Changing an antibody against a bacterial HMA domain

The target is a bacterial HMA domain-containing protein: MTSYFEVAVENIKCGGCANSIKTKLLSNPEIHQVEVDIEAGLVKITADLAQKSSVVAALAQMGYPEVGSVEGLKSVGAKAKSFVSCAIGRMSEDKDSGDKA

The starting antibody Fv, with its heavy chain (HC) and light chain (LC) each numbered sequentially, is: VH: QVQLVQSGAEVKKPGSSVKVSCKASGGNFRLYTISWVRQAPGQGLEWMGGILIIRGTTNYAQKFQGRVTITADESTSTAYMELSSLRSEDTAVYYCARGPVEVLGGIVIIVSYFDIWGQGTTVTVSS VL: QSALTQPASVSASPGQSITISCTGTSSDVRRYLAISWYQQHPGKAPKLLIFDVSKRASGVSHRFSGSKSGNTASLTISGLQAEDEADYYCSSDPGFGKFVFGTGTKVTVL

Folding the sequences together gives this model.
């Protein structure tokens, strides 16, 4: 069954991250549409619902774990680890950016 | 079940605003989208916009952008649609309609159809 | 807002089958993945008949069936009955919660 679903994820910070997410997910022909709302931290997908688990797993592998799949303290750690996803590589604030708020 | 009951008919003058309510019962209001769909006399259905209750996010048809505001009050399980700067062309029956939502942690699954409809609210705009 | 295009009217005699088309203007078929159909009798709210292209809503007669090819969806009513005389609308979500309705089709049972 083709469905629209939104995955709330941690650690999306920039347009480079959004493009990487779209490219990776759309490489799976079972995924029909992908949009990323950077400010809301949402990945919006149109695909068969059977794809839901693989989408979540792919996002987690890219450093964008689903909100609620990581405890509050681990959520902070996951944010620090995903900083490379901004495609800049090096940040002036040394990868602690998510944790500093 | 789920029922949507709308506020009563309204007669308005051009240039004024109207706010129509849509009260939900018999289910979990947080797990709905509520859309507003109007139908002018003798015309077809026209989607105006909607709200995803659990996130509070709205989406509007371009035609109504800037004139329509859709809100919800979870404490009363009621959605609202306010249309401003009314014209005679806004004379229509206004329906609210539900799309069910499933939530699994950080995943929100949104259906692409409206399975429950309100009874409609007639808004007449006349000078 | 541009709606999906439907024929203005279709008519047939009781017992016959009719097909109502619903055609999008975009060749991007992803805009038409999730098609639903609604029946509206005069003075009444619309009622969901078909969702997800071909799935019948609860309590809807098997005389109603839906299909899609490319940017065109079809509703078929077989064994036409007097109660089927109504207006019919398709609807699509071409992108993430922005819905459009078709132009509507009046079905007349002769």
């Amino acid at each position: 069954m083709t469905s629209y679903f939104e995955v709330a994820v941690e650690n999306i910070k920039c347009g480079g991250c959004a493009n990487s997410i779209k490219t990776k997910l759309l490489s799976n022909p079972e995924i029909h549409q992908v949009e990323v709302d950077i400010e809301a931290g949402l990945v919006k997908i149109t695909a068969d619902l059977a794809q839901k688990s693989s989408v979540v797993a792919a996002l987690a592998q890219m450093g964008y774990p689903e909100v609620g799949s990581v405890e509050g303290l681990k959520s902070v750690g996951a944010k620090a680890k995903s900083f490379v996803s901004c495609a800049i590589g090096r940040m002036s604030e040394d990868k602690d950016s998510g944790d500093k708020a | 079940q789920v029922q949507l009951v709308q506020s009563g008919a309204e007669v308005k003058k051009p240039g004024s605003s109207v706010k129509v309510s849509c009260k939900a019962s018999g289910g979990n209001f947080r797990l709905y989208t509520i859309s507003w769909v109007r139908q002018a006399p003798g015309q077809g259905l026209e989607w105006m916009g909607g709200i995803l209750i659990i996130r509070g996010t709205t989406n509007y048809a371009q035609k109504f952008q800037g004139r329509v505001t859709i809100t919800a009050d979870e404490s009363t399980s009621t959605a609202y649609m306010e249309l401003s700067s009314l014209r005679s062309e806004d004379t229509a029956v206004y329906y609210c309609a539900r799309g069910p939502v499933e939530v699994l942690g950080g995943i929100v699954i949104i259906v692409s159809y409206f399975d429950i409809w309100g009874q409609g609210t007639t808004v007449t705009v006349s000078s | 807002q541009s709606a999906l295009t439907q024929p203005a009217s279709v008519s047939a005699s009781p017992g016959q089958s009719i097909t109502i088309s619903c055609t999008g203007t975009s060749s991007d078929v992803r805009r038409y993945l999730a098609i639903s159909w609604y029946q509206q009798h005069p003075g009444k709210a619309p009622k969901l008949l078909i969702f997800d292209v071909s799935k019948r809503a609860s309590g809807v007669s098997h005389r109603f069936s839906g299909s899609k090819s490319g940017n065109t969806a079809s509703l078929t009513i077989s064994g036409l009955q007097a109660e089927d005389e109504a207006d019919y609308y398709c609807s699509s979500d071409p992108g993430f919660g922005k819905f459009v309705f078709g132009t509507g089709t009046k079905v007349t049972v002769l």

All structures and shifts in binding here are computed predictions, and none is confirmed by measurement.

LC D93, in CDR-L3, only grazes target Y4. Is D93H likely to strengthen, weaken or preserve binding?

Result: Weaken it, by this estimate. Histidine rests against target Y4 and E6 and hydrogen-bonds to E6, but the antibody binds in a different pose, which may cost more than these contacts offer. The starting sequence remains the working design.

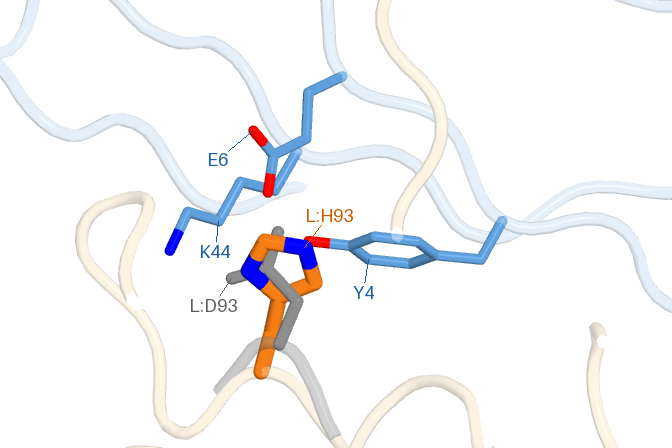
LC D93H near target Y4, E6 and K44, with the old binder overlaid on the new pose, the old side chain gray, the new one orange and target residues blue. Only one of the repeated predictions is pictured each time, with dashes for its possible hydrogen bonds; the discussion ignores those that don't recur across predictions.

HC V108, in CDR-H3, makes a backbone-to-backbone hydrogen bond with target E6. What affinity shift is expected for V108I?

Result: A predicted decrease. The bond survives, but neighboring HC I107 loses touch with target E66, so the extra bulk may nudge the loop.

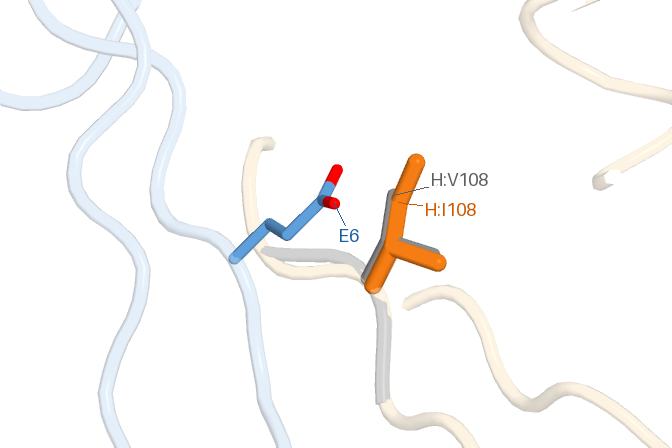
HC V108I beside target E6.

LC G97, in CDR-L3, brushes target Y4. Is the G97I mutant affinity-enhancing, affinity-reducing or neutral?

Result: Affinity-reducing, in the model. Isoleucine does settle against Y4, so the contacts don't explain the loss. The loop may need glycine's flexibility.

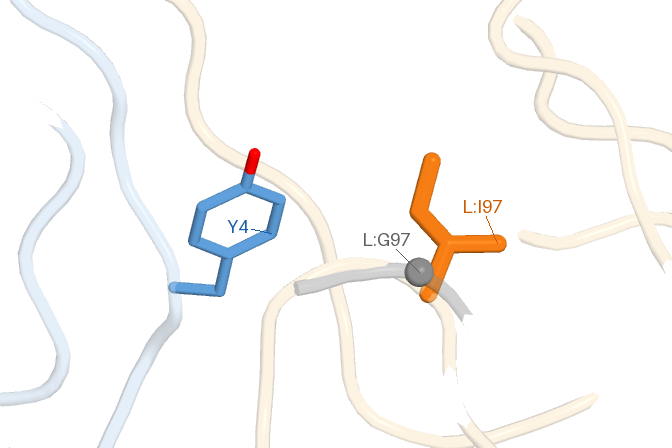
LC G97I beside target Y4.

LC F96, in CDR-L3, nestles among target strand residues Y4, Q33, V34, E35, K44 and I45. Any binding benefit from F96Y?

Result: None. It's a large predicted liability, and the complex cannot be modelled with confidence. The site may have no room for the added hydroxyl.

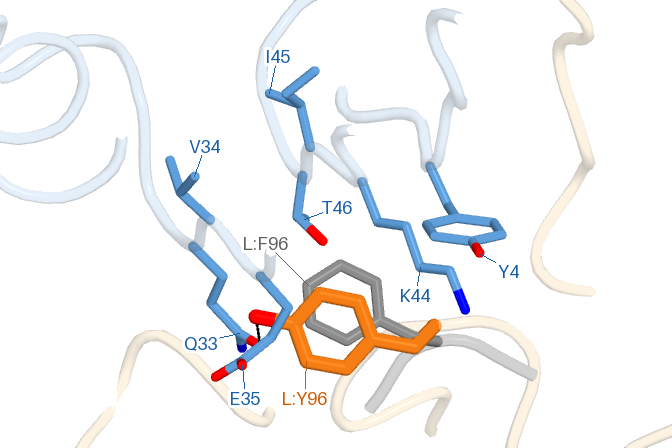
LC F96Y with target Y4, Q33 to E35 and K44 to T46.

Would a smaller side chain in that same site, LC F96V, strengthen, weaken or preserve binding?

Result: Weaken it greatly, by this estimate. Again no reliable pose emerges. Valine is hydrophobic, but probably too short to span the surface the ring covers.

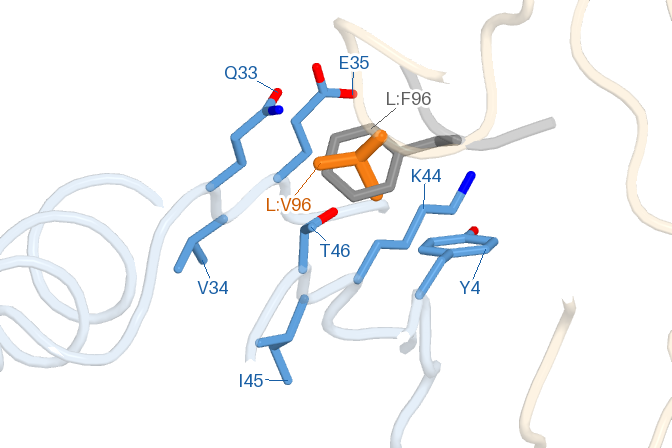
LC F96V with target Y4, Q33 to E35 and K44 to T46.

HC I109, in CDR-H3, leans on L49 and K52 of a target helix. What should I109L do to affinity?

Result: A decrease is predicted. Leucine keeps target L49 and reaches F5, but lets go of K52. Isoleucine's branching near the backbone may better suit this strand-like stretch.

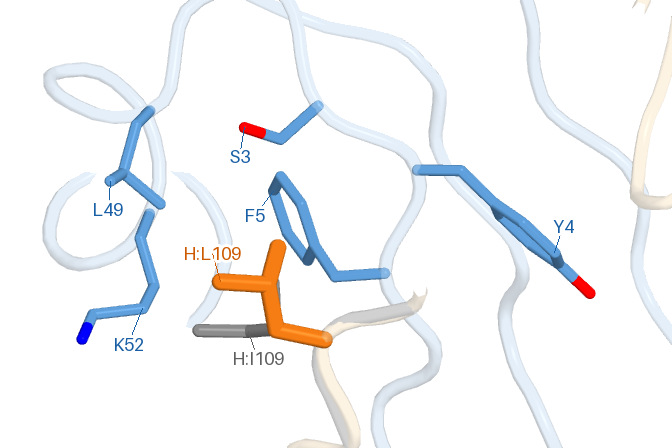
HC I109L with target S3 to F5, L49 and K52.

LC D52, in CDR-L2, touches M1 at the target's N-terminus. Does D52I class as enhancing, reducing or neutral for affinity?

Result: Strongly reducing, as computed. The M1 contact remains, while HC I107 loses target E66. A branched hydrophobic residue here may disturb the surrounding loops.

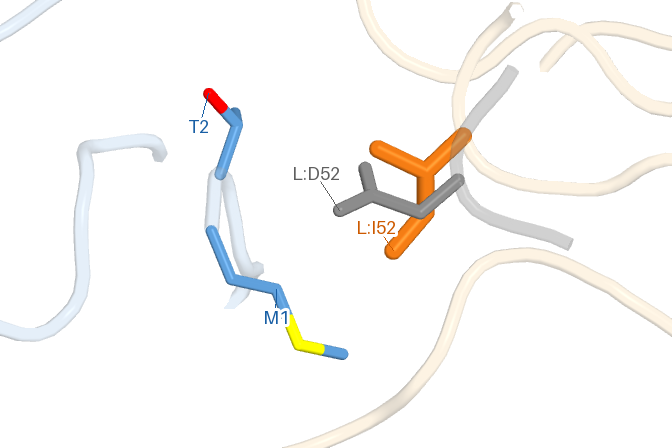
LC D52I beside target M1 and T2.

Any benefit from LC D52N, which puts an amide in place of the acid touching target M1?

Result: No predicted benefit, no harm, and the working design keeps D52. Asparagine only skims M1. Taken with the isoleucine mutant, this suggests that a small polar side chain matters more than the charge or the contact.

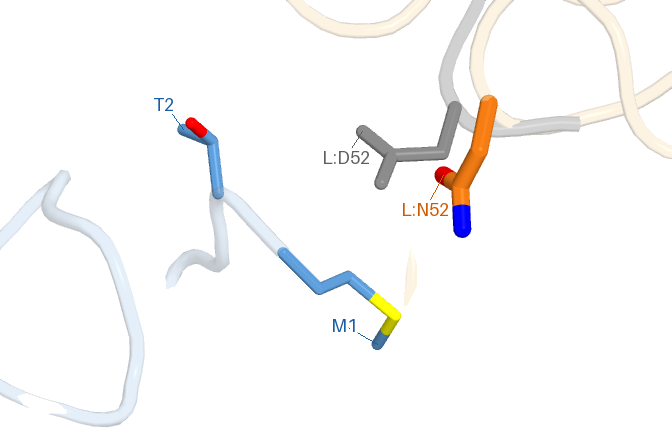
LC D52N beside target M1 and T2.

Back at HC I109, which lies against target L49 and K52, does I109D strengthen, weaken or preserve binding?

Result: It weakens it, by this estimate. Aspartate forms a salt bridge with K52 but gives up L49. The ion pair apparently cannot replace well-fitted hydrophobic packing.

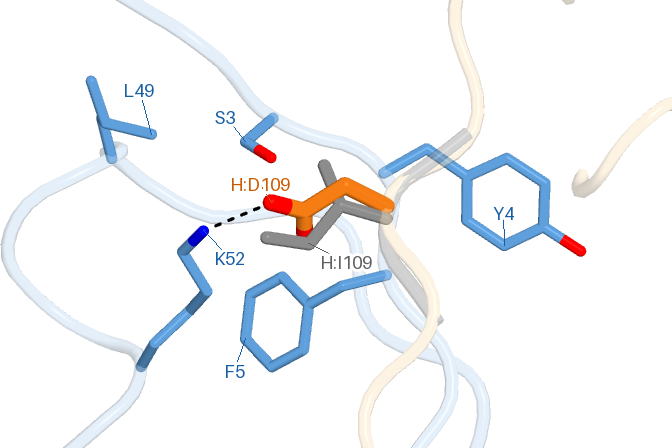
HC I109D with target S3 to F5, L49 and K52.

HC R55, in CDR-H2, forms a salt bridge with target E6 and lies against L42. What affinity is expected of the R55Y mutant?

Result: A large predicted decrease, with no trustworthy pose. Tyrosine cannot supply the positive charge that pairs with E6, which is the likely cause.

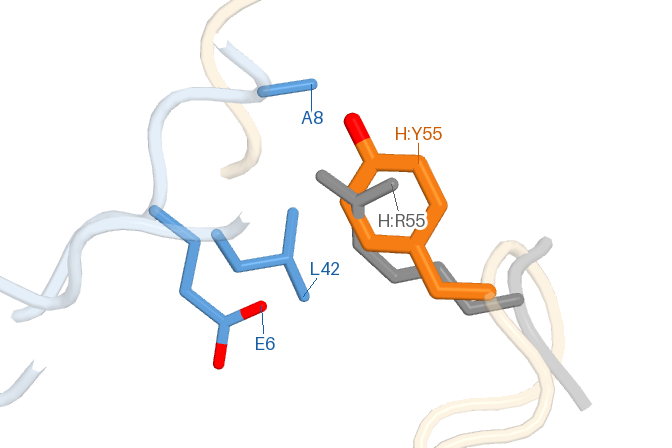
HC R55Y with target E6, A8 and L42.

HC I107, in CDR-H3, sits between the target's strand and helix, touching F5, V7, K52, V56 and E66. Is I107Y enhancing, reducing or neutral?

Result: Strongly affinity-reducing, in the model. Tyrosine keeps most of those neighbors but loses V7, and HC G106 loses its backbone hydrogen bonds to target A8 and E66. The ring probably props the loop away.

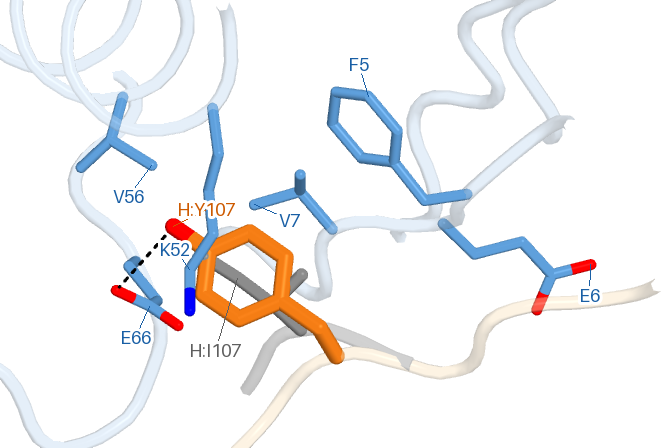
HC I107Y with target F5 to V7, K52, V56 and E66.

LC F96 covers the target strands around Y4, E35 and K44. Any benefit from a larger ring, F96W?

Result: None. It's a severe predicted liability, and the pose is uncertain. With tyrosine, valine and tryptophan all faring badly, the site seems closely matched to phenylalanine.

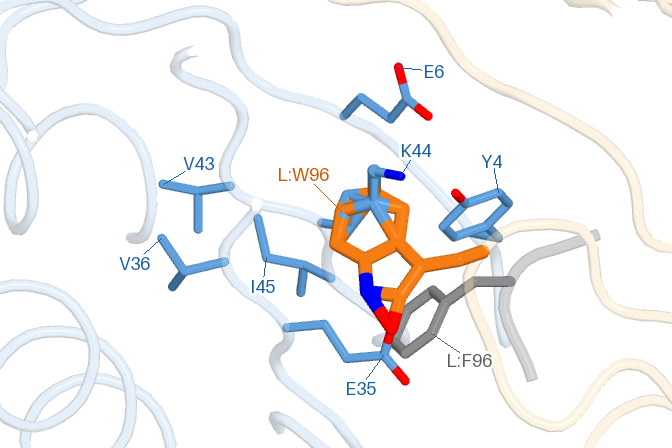
LC F96W with target Y4, E6, E35, V36 and V43 to I45.

HC G106, in CDR-H3, hydrogen-bonds through its backbone to target A8 and E66. Would G106K strengthen, weaken or preserve binding?

Result: Weaken it, by this estimate. Lysine keeps the E66 bond and lies along target E66 and V67, but the A8 bond goes, as does HC I107's contact with E66. Glycine likely permits a closer backbone approach.

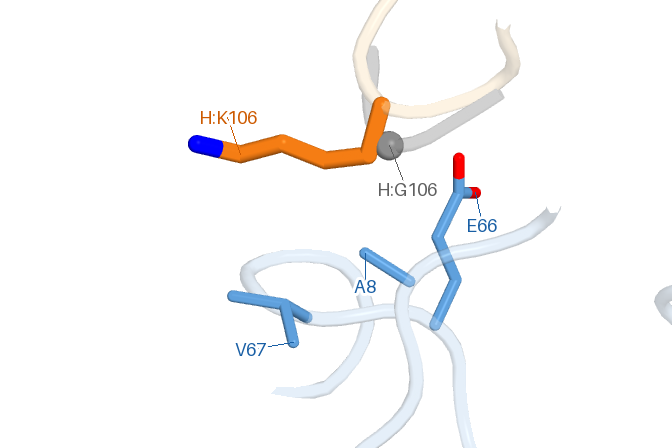
HC G106K with target A8, E66 and V67.

HC I107 occupies the largely hydrophobic site by target F5, V7 and V56. What affinity shift is expected for I107H?

Result: A large predicted decrease, and no dependable pose. Like tyrosine, histidine brings a flat ring with polar atoms to a site that seems to prefer a compact aliphatic group.

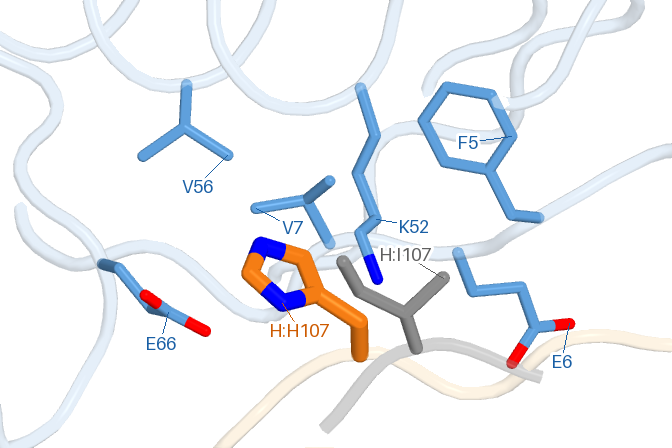
HC I107H with target F5 to V7, K52, V56 and E66.

LC K55, in CDR-L2, makes only glancing contact with target M1. Is K55Y enhancing, reducing or neutral?

Result: Affinity-reducing, as computed. Tyrosine finds no lasting hold on the target, and so small a difference in contacts leaves the loss unexplained.

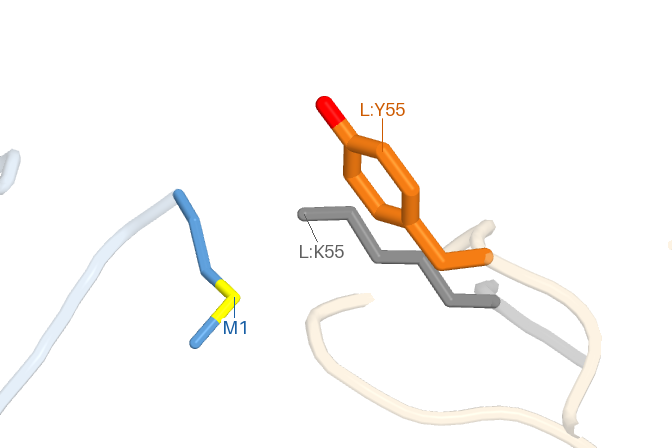
LC K55Y with target M1.

HC L104, in CDR-H3, just brushes target K52 and E66. Any binding benefit from L104E?

Result: Yes, a predicted benefit, and L104E joins the working design. Glutamate forms a salt bridge with K52. Aspartate at HC 109 pairs with the same lysine, but here there is little packing to sacrifice, which probably explains the difference.

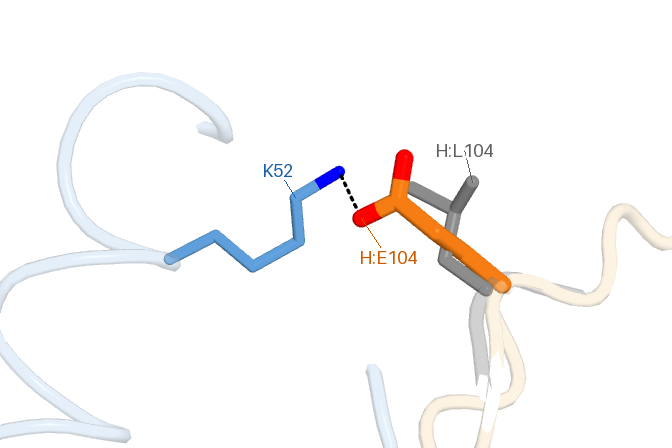
HC L104E beside target K52.

LC L33, in CDR-L1, rests on target T2 and H32. Added to the working design, does L33Y strengthen, weaken or preserve binding?

Result: It strengthens it, by this estimate, and is kept. Tyrosine leaves H32 and spreads over target T2, S3 and T46, while LC R30 moves its hydrogen bond from the backbone of target H32 to that of P29. A broad ring with a polar tip plausibly suits these small hydroxyl-bearing residues.

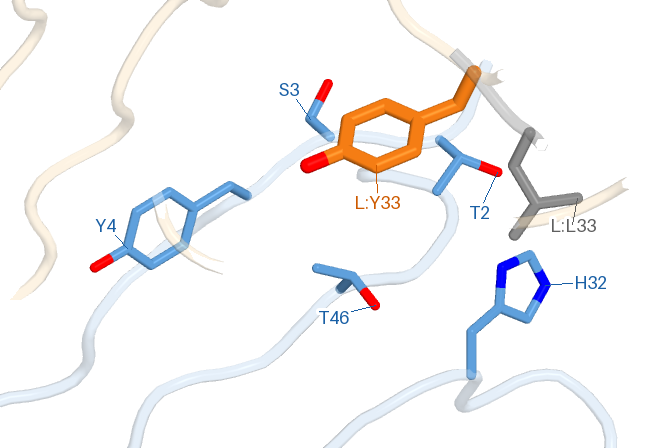
LC L33Y with target T2 to Y4, H32 and T46.

HC I110, in CDR-H3, bonds backbone to backbone with target Y4 and sits against Y4 and E6. What is expected of I110F on top of both retained changes?

Result: A predicted increase in affinity, so it too is kept. Phenylalanine holds the same bond and neighbors, though LC D52 loses target M1. The contacts don't explain the gain, but the ring may cover Y4 more fully.

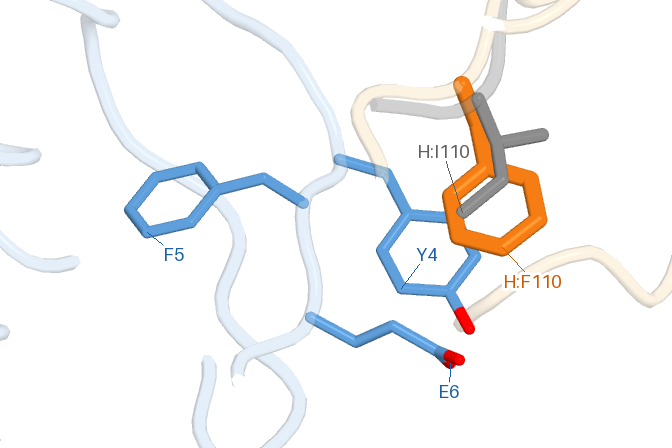
HC I110F with target Y4, F5 and E6.

The best design overall carries HC L104E/I110F and LC L33Y. It has a confidently modelled interface and is predicted to bind far better than the start: VH: QVQLVQSGAEVKKPGSSVKVSCKASGGNFRLYTISWVRQAPGQGLEWMGGILIIRGTTNYAQKFQGRVTITADESTSTAYMELSSLRSEDTAVYYCARGPVEVEGGIVIFVSYFDIWGQGTTVTVSS VL: QSALTQPASVSASPGQSITISCTGTSSDVRRYYAISWYQQHPGKAPKLLIFDVSKRASGVSHRFSGSKSGNTASLTISGLQAEDEADYYCSSDPGFGKFVFGTGTKVTVL

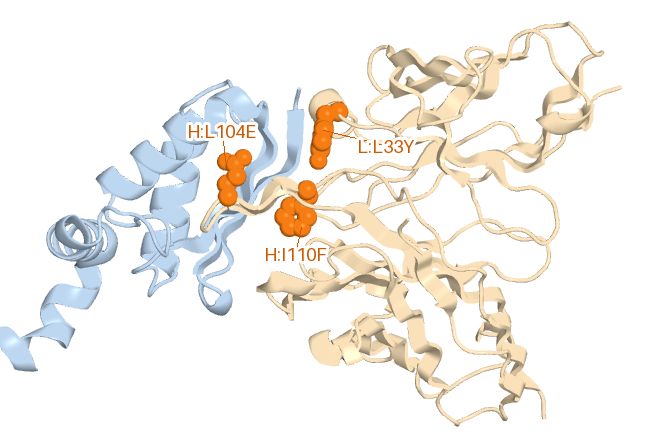
The whole final complex, with the target pale blue, the binder pale orange and the changed side chains as orange spheres.

For this target, the predictions favor a CDR-H3 that runs along the strand holding Y4, E6 and A8, bonded through the backbones of HC 110, 108 and 106. They favor glycine at HC 106, valine at 108 and phenylalanine at 110, with isoleucines at 107 and 109 facing target F5 and the helix. Charges do best at HC 55, with arginine meeting target E6, and HC 104, with glutamate meeting target K52. On the light chain, they favor phenylalanine at LC 96 across the target's strands, tyrosine at LC 33 over target T2, S3 and T46, and a small polar residue at LC 52.

The predictions argue against replacing LC F96 or HC R55, putting polar rings at HC 107, giving side chains to HC G106 or LC G97, and trading established hydrophobic packing for a salt bridge. A new contact is most promising when the pose and backbone pairing survive it.